A nanobody against an IS30-like helix-turn-helix protein

Our starting design is a nanobody of 122 residues, set against a transposase IS30-like HTH domain-containing protein from a marine sediment metagenome.

Here is the target: MCHKEKNFLEMKVIIKSEIDEENVNEYINRYLKSRYLKKEDLKRREHTKQKEDLIQQLKKRSNLSKRKIAILIGVNRETVRKASKEPSP

And here is the nanobody: QVQLQESGGGSVQPGGSLTLSCAASGYDPFPDYTGWFRQAPGKENEGVAAIRRRDGSTTYADSVKGRFTISRDNAKDTVYLRMNSLKPEDTAIYYCASFIVFRSGRILVAYWGQGTQVTVSS

Co-folded model of the target and the binder:
């Protein structure tokens, strides 16, 4: 009998999930898919807003260094450093 | 850039019913679930119920199956949790959340509501 798959609500829920090296590629792929984009589309000028938002999300929600984010997105580290996080309250 | 606002919490006697609402404002296509989590004093956060944006499929924690129903009104951007046959063990702060589930089963919450208290006591 192979019907014992647990639903995600029965697993221990950790309220402070962070994006880390183990899940960052899945995060990026799903972020892009939700916007009908592929990773290569981030190099185009018409998608600069989505690229900047993705960088901001990774800065806000991950434990990754700015250098690691730069490598993953394919930008220089200065671009990552300049990207804003979230507006003040 | 989504704000979630819960309402409908309160106090009821055991066996009673409450319906929680979670109204969303703003738009973000990224999270694929909206659902409810709860936390009782001194306990860890636990998932209660979730509904998937894409197909409306529902998922429930075993402790609430048959008693709670999650539903969605797309016209109002609102998700509901109808809670029947309430027990003292259901006493908690209930949080609405918009989130994703990784293949590993880990949950990343994109947006949290502020929470609404549900108290079940004689």
């Amino acid at each position: 009998m192979c019907h014992k798959e647990k639903n995600f609500l029965e697993m221990k829920v950790i309220i402070k999930s962070e994006i880390d090296e183990e899940n960052v590629n899945e995060y990026i792929n799903r972020y892009l898919k939700s916007r009908y984009l592929k990773k290569e589309d981030l190099k185009r000028r018409e998608h600069t807003k989505q690229k900047e938002d993705l960088i901001q999300q990774l800065k806000k929600r991950s434990n990754l260094s700015k250098r690691k984010i730069a490598i993953l997105i394919g930008v220089n580290r200065e671009t990552v450093r300049k990207a804003s996080k979230e507006p003040s309250p | 850039q989504v704000q979630l606002q819960e309402s409908g919490g309160g106090s009821v006697q055991p066996g009673g019913s409450l319906t929680l609402s979670c109204a969303a404002s703003g738009y973000d296509p990224f999270p694929d679930y909206t659902g409810w989590f709860r936390q009782a004093p001194g306990k860890e956060n636990e998932g209660v119920a979730a509904i998937r944006r894409r197909d409306g499929s529902t998922t429930y924690a075993d402790s609430v199956k048959g008693r709670f129903t999650i539903s969605r009104d797309n016209a109002k951007d609102t998700v509901y949790l109808r809670m029947n046959s309430l027990k003292p063990e259901d006493t908690a702060i209930y949080y609405c959340a918009s989130f994703i589930v990784f293949r590993s089963g880990r949950i990343l919450v994109a947006y949290w509501g502020q929470g609404t208290q549900v108290t079940v006591s004689s």

The structures and binding changes we discuss are computational predictions, not experimental observations. Numbering runs sequentially along each chain, with no antibody scheme.

The binder covers a long target loop and the helix after it. In the loop, the target's Phe8 is surrounded by binder residues including Tyr33, Thr59, Phe99, Val101 and Ile107. The binder's Phe30, Phe102 and Leu108 meet the helix around its Tyr27, and the end of CDR3 reaches the target's Arg61. We compare each variant with the best so far, which we call the working design.

We begin with V101G, in CDR3. Against the working design, its predicted binding is far weaker. The binder's Val101 touches the target's Phe8 and makes a backbone hydrogen bond to the target's Arg30. With glycine, the complex has no reliable arrangement. Losing the side chain and loosening the backbone could both contribute. Valine stays.

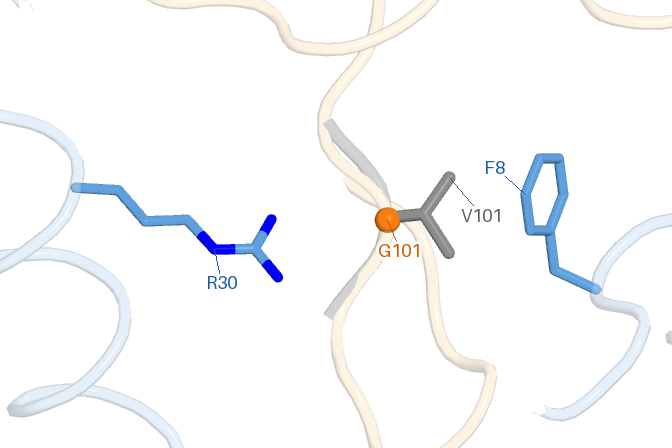
V101G beside the target's Phe8 and Arg30, with old side chains in gray, new ones in orange and target residues in blue. In every panel, a dashed line is a polar contact in that particular model; only those that persist from model to model count as bonds in the text.

The V109D variant looks, by prediction, like a far worse binder than the working design. Val109, in CDR3, hydrogen bonds through its backbone to the target's Arg61. You might expect an acid to suit that neighbor, yet the variant cannot be placed with confidence. Perhaps the aspartate loses surrounding water without finding a partner for its charge.

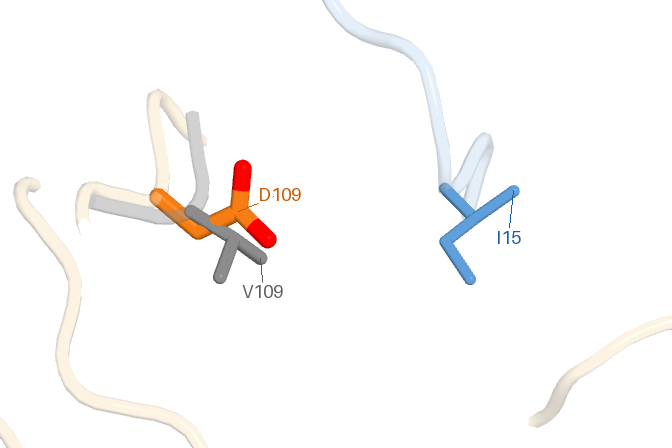
V109D, laid onto the earlier design's pose, near the target's Ile15.

In simulations of the complex, the R106H variant is predicted to bind more favorably than the working design. Arg106, in CDR3, forms a salt bridge with the target's Asp20 and a hydrogen bond to the backbone of its Glu18. Histidine gives up both and rests against the target's Ile14 and Lys16. Elsewhere, among other shifts, the binder's Phe37 reaches the target's Ile15 and its Lys65 pairs with the target's Glu10. The compact ring may let the binder settle better along this loop. We carry R106H forward.

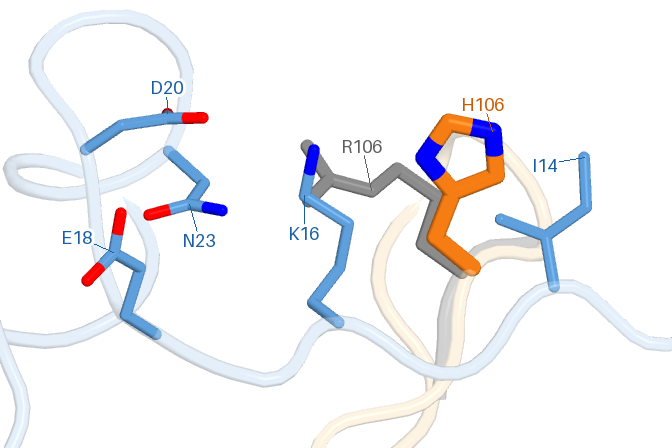
R106H among the target's Ile14, Lys16, Glu18, Asp20 and Asn23.

Next door is I107H, and its computed binding is far weaker than the working design's. The binder's Ile107 lies against the target's Phe8 and Ile15, while its backbone pairs with that of the target's Ile14 and Lys16. Histidine keeps only the Phe8 contact. A branched hydrocarbon probably suits this strand-like pairing better than a polar ring, so we keep isoleucine.

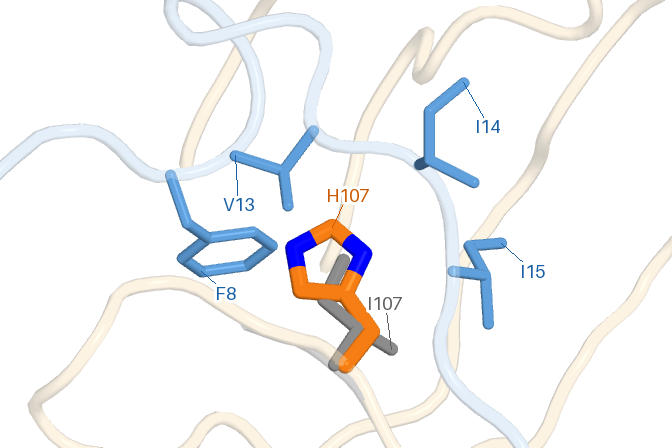
I107H with the target's Phe8, Val13, Ile14 and Ile15.

The variant combining F30L, H106R and L108P looks like a far worse binder in the model. In the working design, Phe30 of CDR1 lies on the target's helix, His106 on its loop, and Leu108 against its Lys16, Ile19 and Tyr27. No dependable structure emerges for the variant. Proline could distort CDR3 right beside the backbone pairing, and H106R undoes an earlier gain, but we cannot divide the blame.

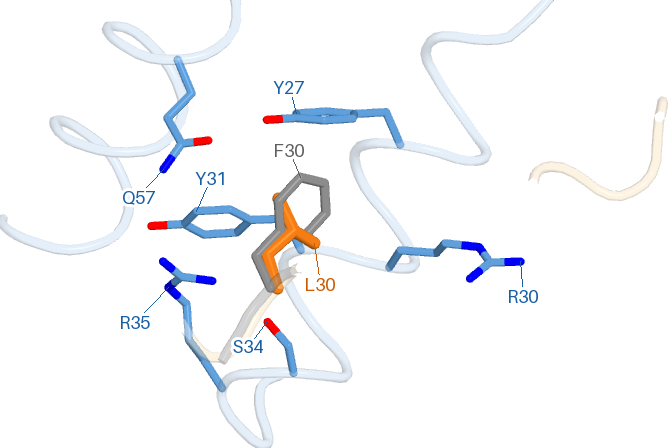
F30L near the target's Tyr27, Arg30, Tyr31, Ser34 and Arg35.

The V101Q variant is computed to bind about as favorably as the working design. Like valine, glutamine touches the target's Phe8 and keeps the backbone bond to its Arg30. Its methylene groups may stand in for valine's hydrocarbon surface. With nothing gained, valine remains.

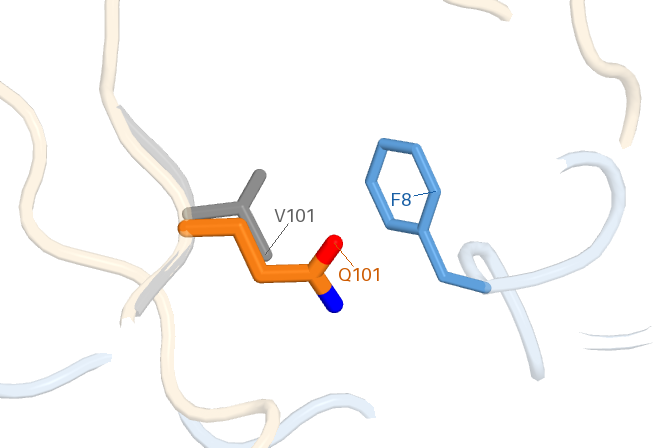
V101Q next to the target's Phe8.

Now take V101T against the working design: predicted binding is weaker. Threonine keeps the same contacts with the target's Phe8 and Arg30, so these do not explain the drop, although the binder's Arg103 no longer leans on the target's Glu26. Since glutamine is tolerated, polarity alone is no answer. Possibly a hydroxyl so near the backbone sits where carbon is preferred.

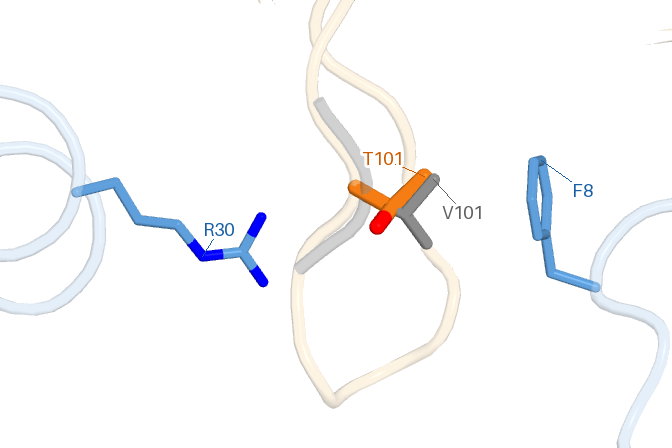
V101T with the target's Phe8 and Arg30.

The T59L variant looks like a far worse binder than the working design in the calculations. Thr59, in CDR2, hydrogen bonds to the target's Asn7 and touches its Phe8 and Leu9. Leucine retains only Phe8, and the whole binder shifts, its Tyr33 leaving Phe8 and its Tyr60 losing a backbone bond to Asn7. Leucine may be too bulky for this close approach.

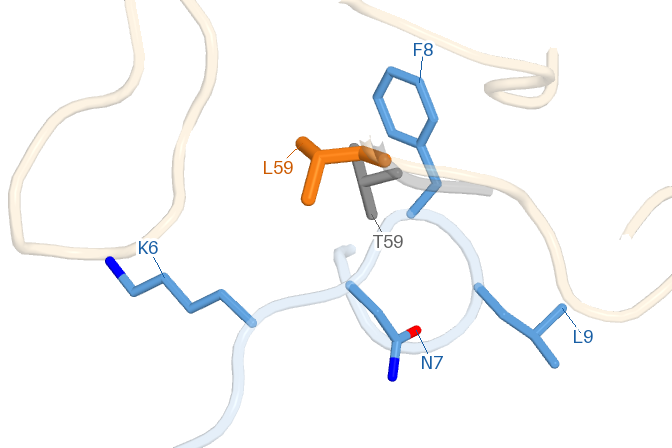
T59L beside the target's Lys6, Asn7, Phe8 and Leu9.

Simulated with the target, the A110L variant is predicted to bind more favorably than the working design. Ala110, at the end of CDR3, offers the target's Arg61 only a backbone hydrogen bond. Leucine keeps that bond and adds side-chain contact. Arginine has a hydrocarbon stem and a flat charged tip, and covering some of that surface plausibly accounts for the gain. A110L joins R106H in the working design.

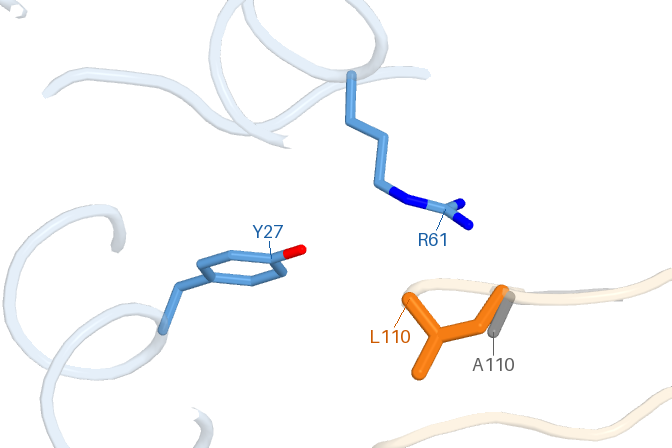
A110L with the target's Tyr27 and Arg61.

For R52L versus the working design, computed binding is equivalent. Arg52, in CDR2, only grazes the target's Glu5, and leucine finds no lasting contact. The position appears peripheral, and we leave it as arginine.

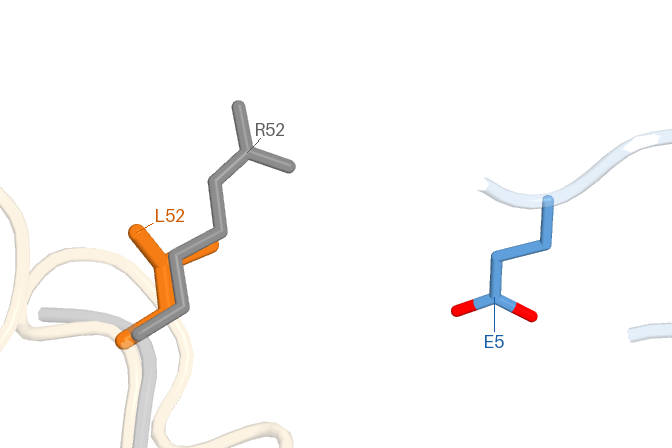
R52L near the target's Glu5.

The variant with V101I, L108I and L110D is predicted to be a far worse binder than the working design. The binder's Ile101 still touches the target's Phe8 but loses the backbone bond to its Arg30. Residue 108 exchanges the target's Ile19 and Tyr27 for Lys16. The binder's Asp110 forms a salt bridge with the target's Arg61 in place of leucine's contacts. The new charge pair apparently cannot make up for these losses, though no single mutation can be held responsible.

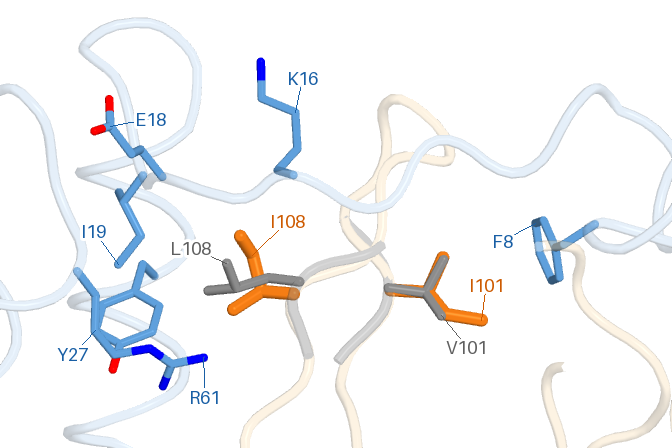
L108I and V101I among the target's Phe8, Lys16, Glu18, Ile19, Tyr27 and Arg61.

From the simulations, the L110I variant is expected to bind about as well as the working design. Isoleucine preserves both the backbone bond and the side-chain contact with the target's Arg61, which suggests that hydrocarbon bulk matters more here than where it branches. Leucine stays.

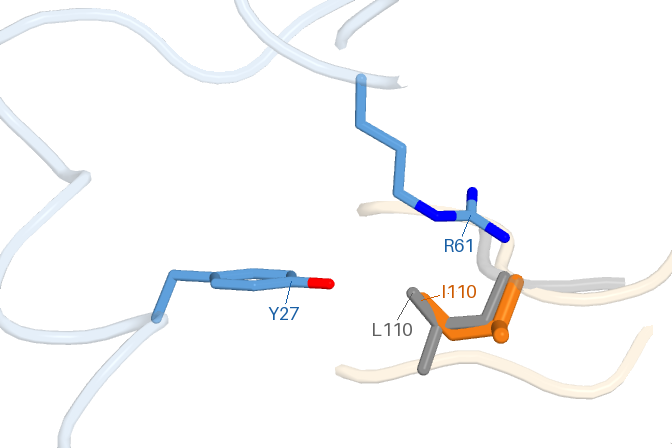
L110I beside the target's Tyr27 and Arg61.

Now set F30L, T59P and L108F together against the working design: predicted binding is stronger. Leu30 holds on to the target's Tyr27 and Arg30 but releases Tyr31 and Ser34. Pro59 touches the target's Asn7 and Phe8, where threonine touches Phe8 and Leu9. Phe108 gives up the target's Tyr27, keeps Ile19, and adds Lys16, Glu18 and Arg61.

The broad ring may bridge the target's loop and its Arg61, while compact proline may fit where leucine at 59 does not. The credit belongs to the set, especially as F30L also appears in a much poorer combination. All three go forward.

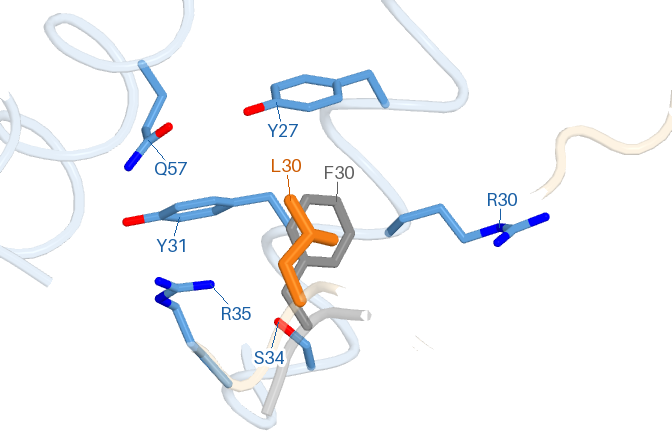
F30L with the target's Tyr27, Arg30, Tyr31, Ser34 and Arg35.

The Y33L variant looks, in the model, like neither a better nor a worse binder than the working design. Tyrosine and leucine at this CDR1 position both touch the target's Phe8, so a nonpolar surface seems sufficient without the ring. We retain tyrosine.

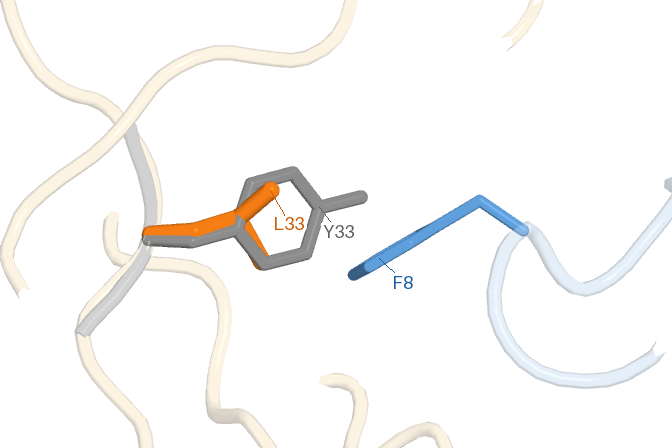
Y33L next to the target's Phe8.

In simulations, the variant carrying D28E, P59D and F108D is predicted to bind far less favorably than the working design. The binder's Asp28 has a salt bridge to the target's Arg35, its Pro59 lies by the target's Phe8, and its Phe108 covers the target's Ile19 and Glu18. The variant's placement is too uncertain to read new contacts. Putting acids by nonpolar groups, and near another acid, is a likely cost, but the mutations are not separated.

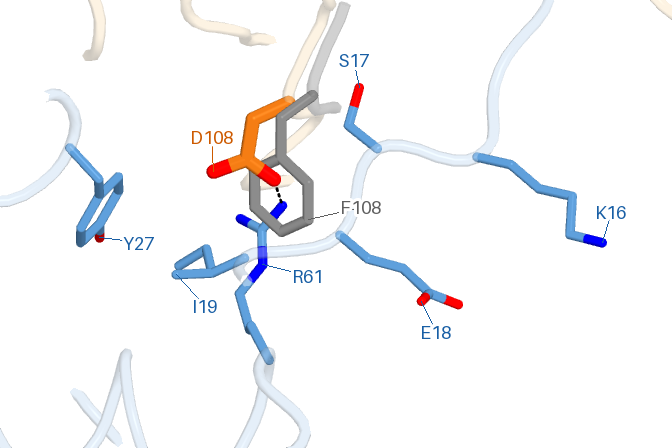
F108D among the target's Lys16, Ser17, Glu18, Ile19, Tyr27 and Arg61.

For F108V against the working design, modelled binding is weaker. Where phenylalanine spans the target's Lys16, Glu18, Ile19 and Arg61, valine only brushes Lys16 and Ile19. The binder's Phe102 also loses touch with Ile19. This single mutation supports the idea that position 108 needs reach as well as nonpolar character.

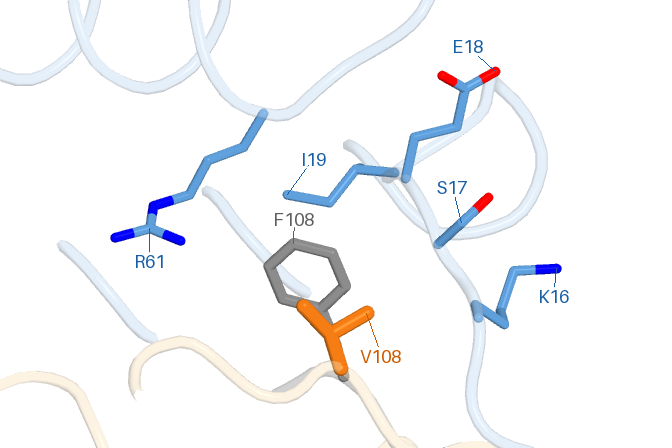
F108V with the target's Lys16, Ser17, Glu18, Ile19 and Arg61.

The variant with P29I, Y33W and R103F looks, by prediction, like a far worse binder than the working design. Pro29, in CDR1, rests on the target's Ser34 and Arg35, and the binder's Tyr33 on the target's Phe8. Arg103, in CDR3, lies along the target's Glu26 and makes a backbone hydrogen bond to it. The variant yields no trustworthy bound structure. A looser CDR1, crowding at Phe8, or the loss of positive charge near Glu26 might each play a part.

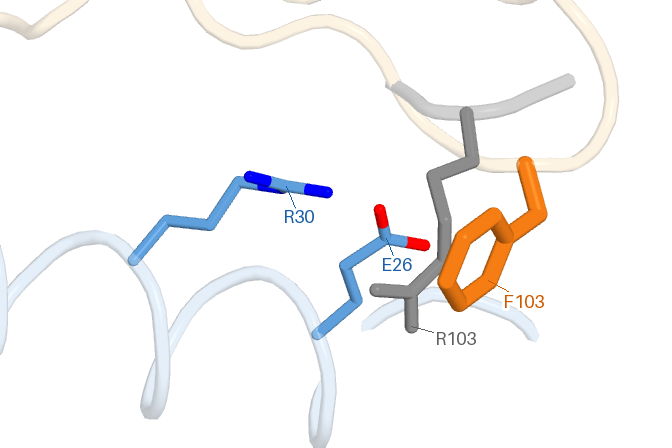
R103F beside the target's Glu26 and Arg30.

The best design overall therefore carries F30L, T59P, R106H, L108F and A110L. It is predicted to bind far better than the start, and its interface is modelled with confidence.

Here is its sequence: QVQLQESGGGSVQPGGSLTLSCAASGYDPLPDYTGWFRQAPGKENEGVAAIRRRDGSTPYADSVKGRFTISRDNAKDTVYLRMNSLKPEDTAIYYCASFIVFRSGHIFVLYWGQGTQVTVSS

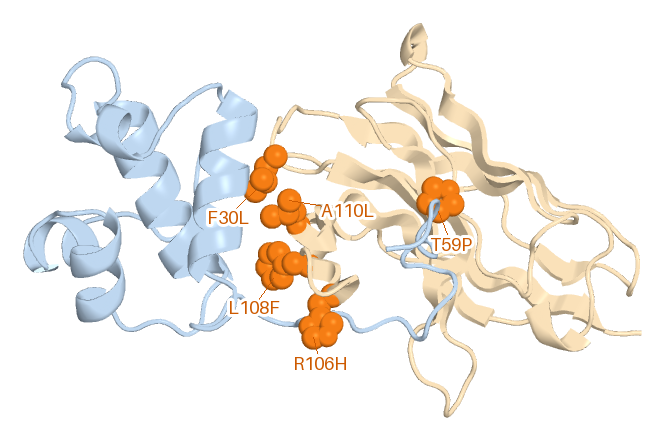
The whole final complex, with the target in pale blue, the binder in pale orange and the side chains that differ from the start as orange spheres.

So what does this target want? The predictions favor a close, largely nonpolar surround for its Phe8, built from the binder's Phe99, tyrosine or leucine at 33, a compact proline or threonine at 59, and valine or glutamine at 101. They favor isoleucine at binder position 107, with its backbone paired to the target's loop, flanked by histidine at 106 and a large nonpolar side chain such as phenylalanine at 108. Leucine or isoleucine at 110 suits the target's Arg61. The binder's Asp28, Pro29, Leu30, Phe102 and Arg103 cover the helix, though none is tested alone.

The predictions argue against glycine or threonine at binder position 101, leucine at 59, histidine at 107 and valine at 108. They also give no support to acids at 108 through 110, despite the target's nearby arginine, although only V109D is tested by itself. Along this stretch, they favor keeping the backbone hydrogen bonds and filling the space beside them with well-fitted nonpolar side chains.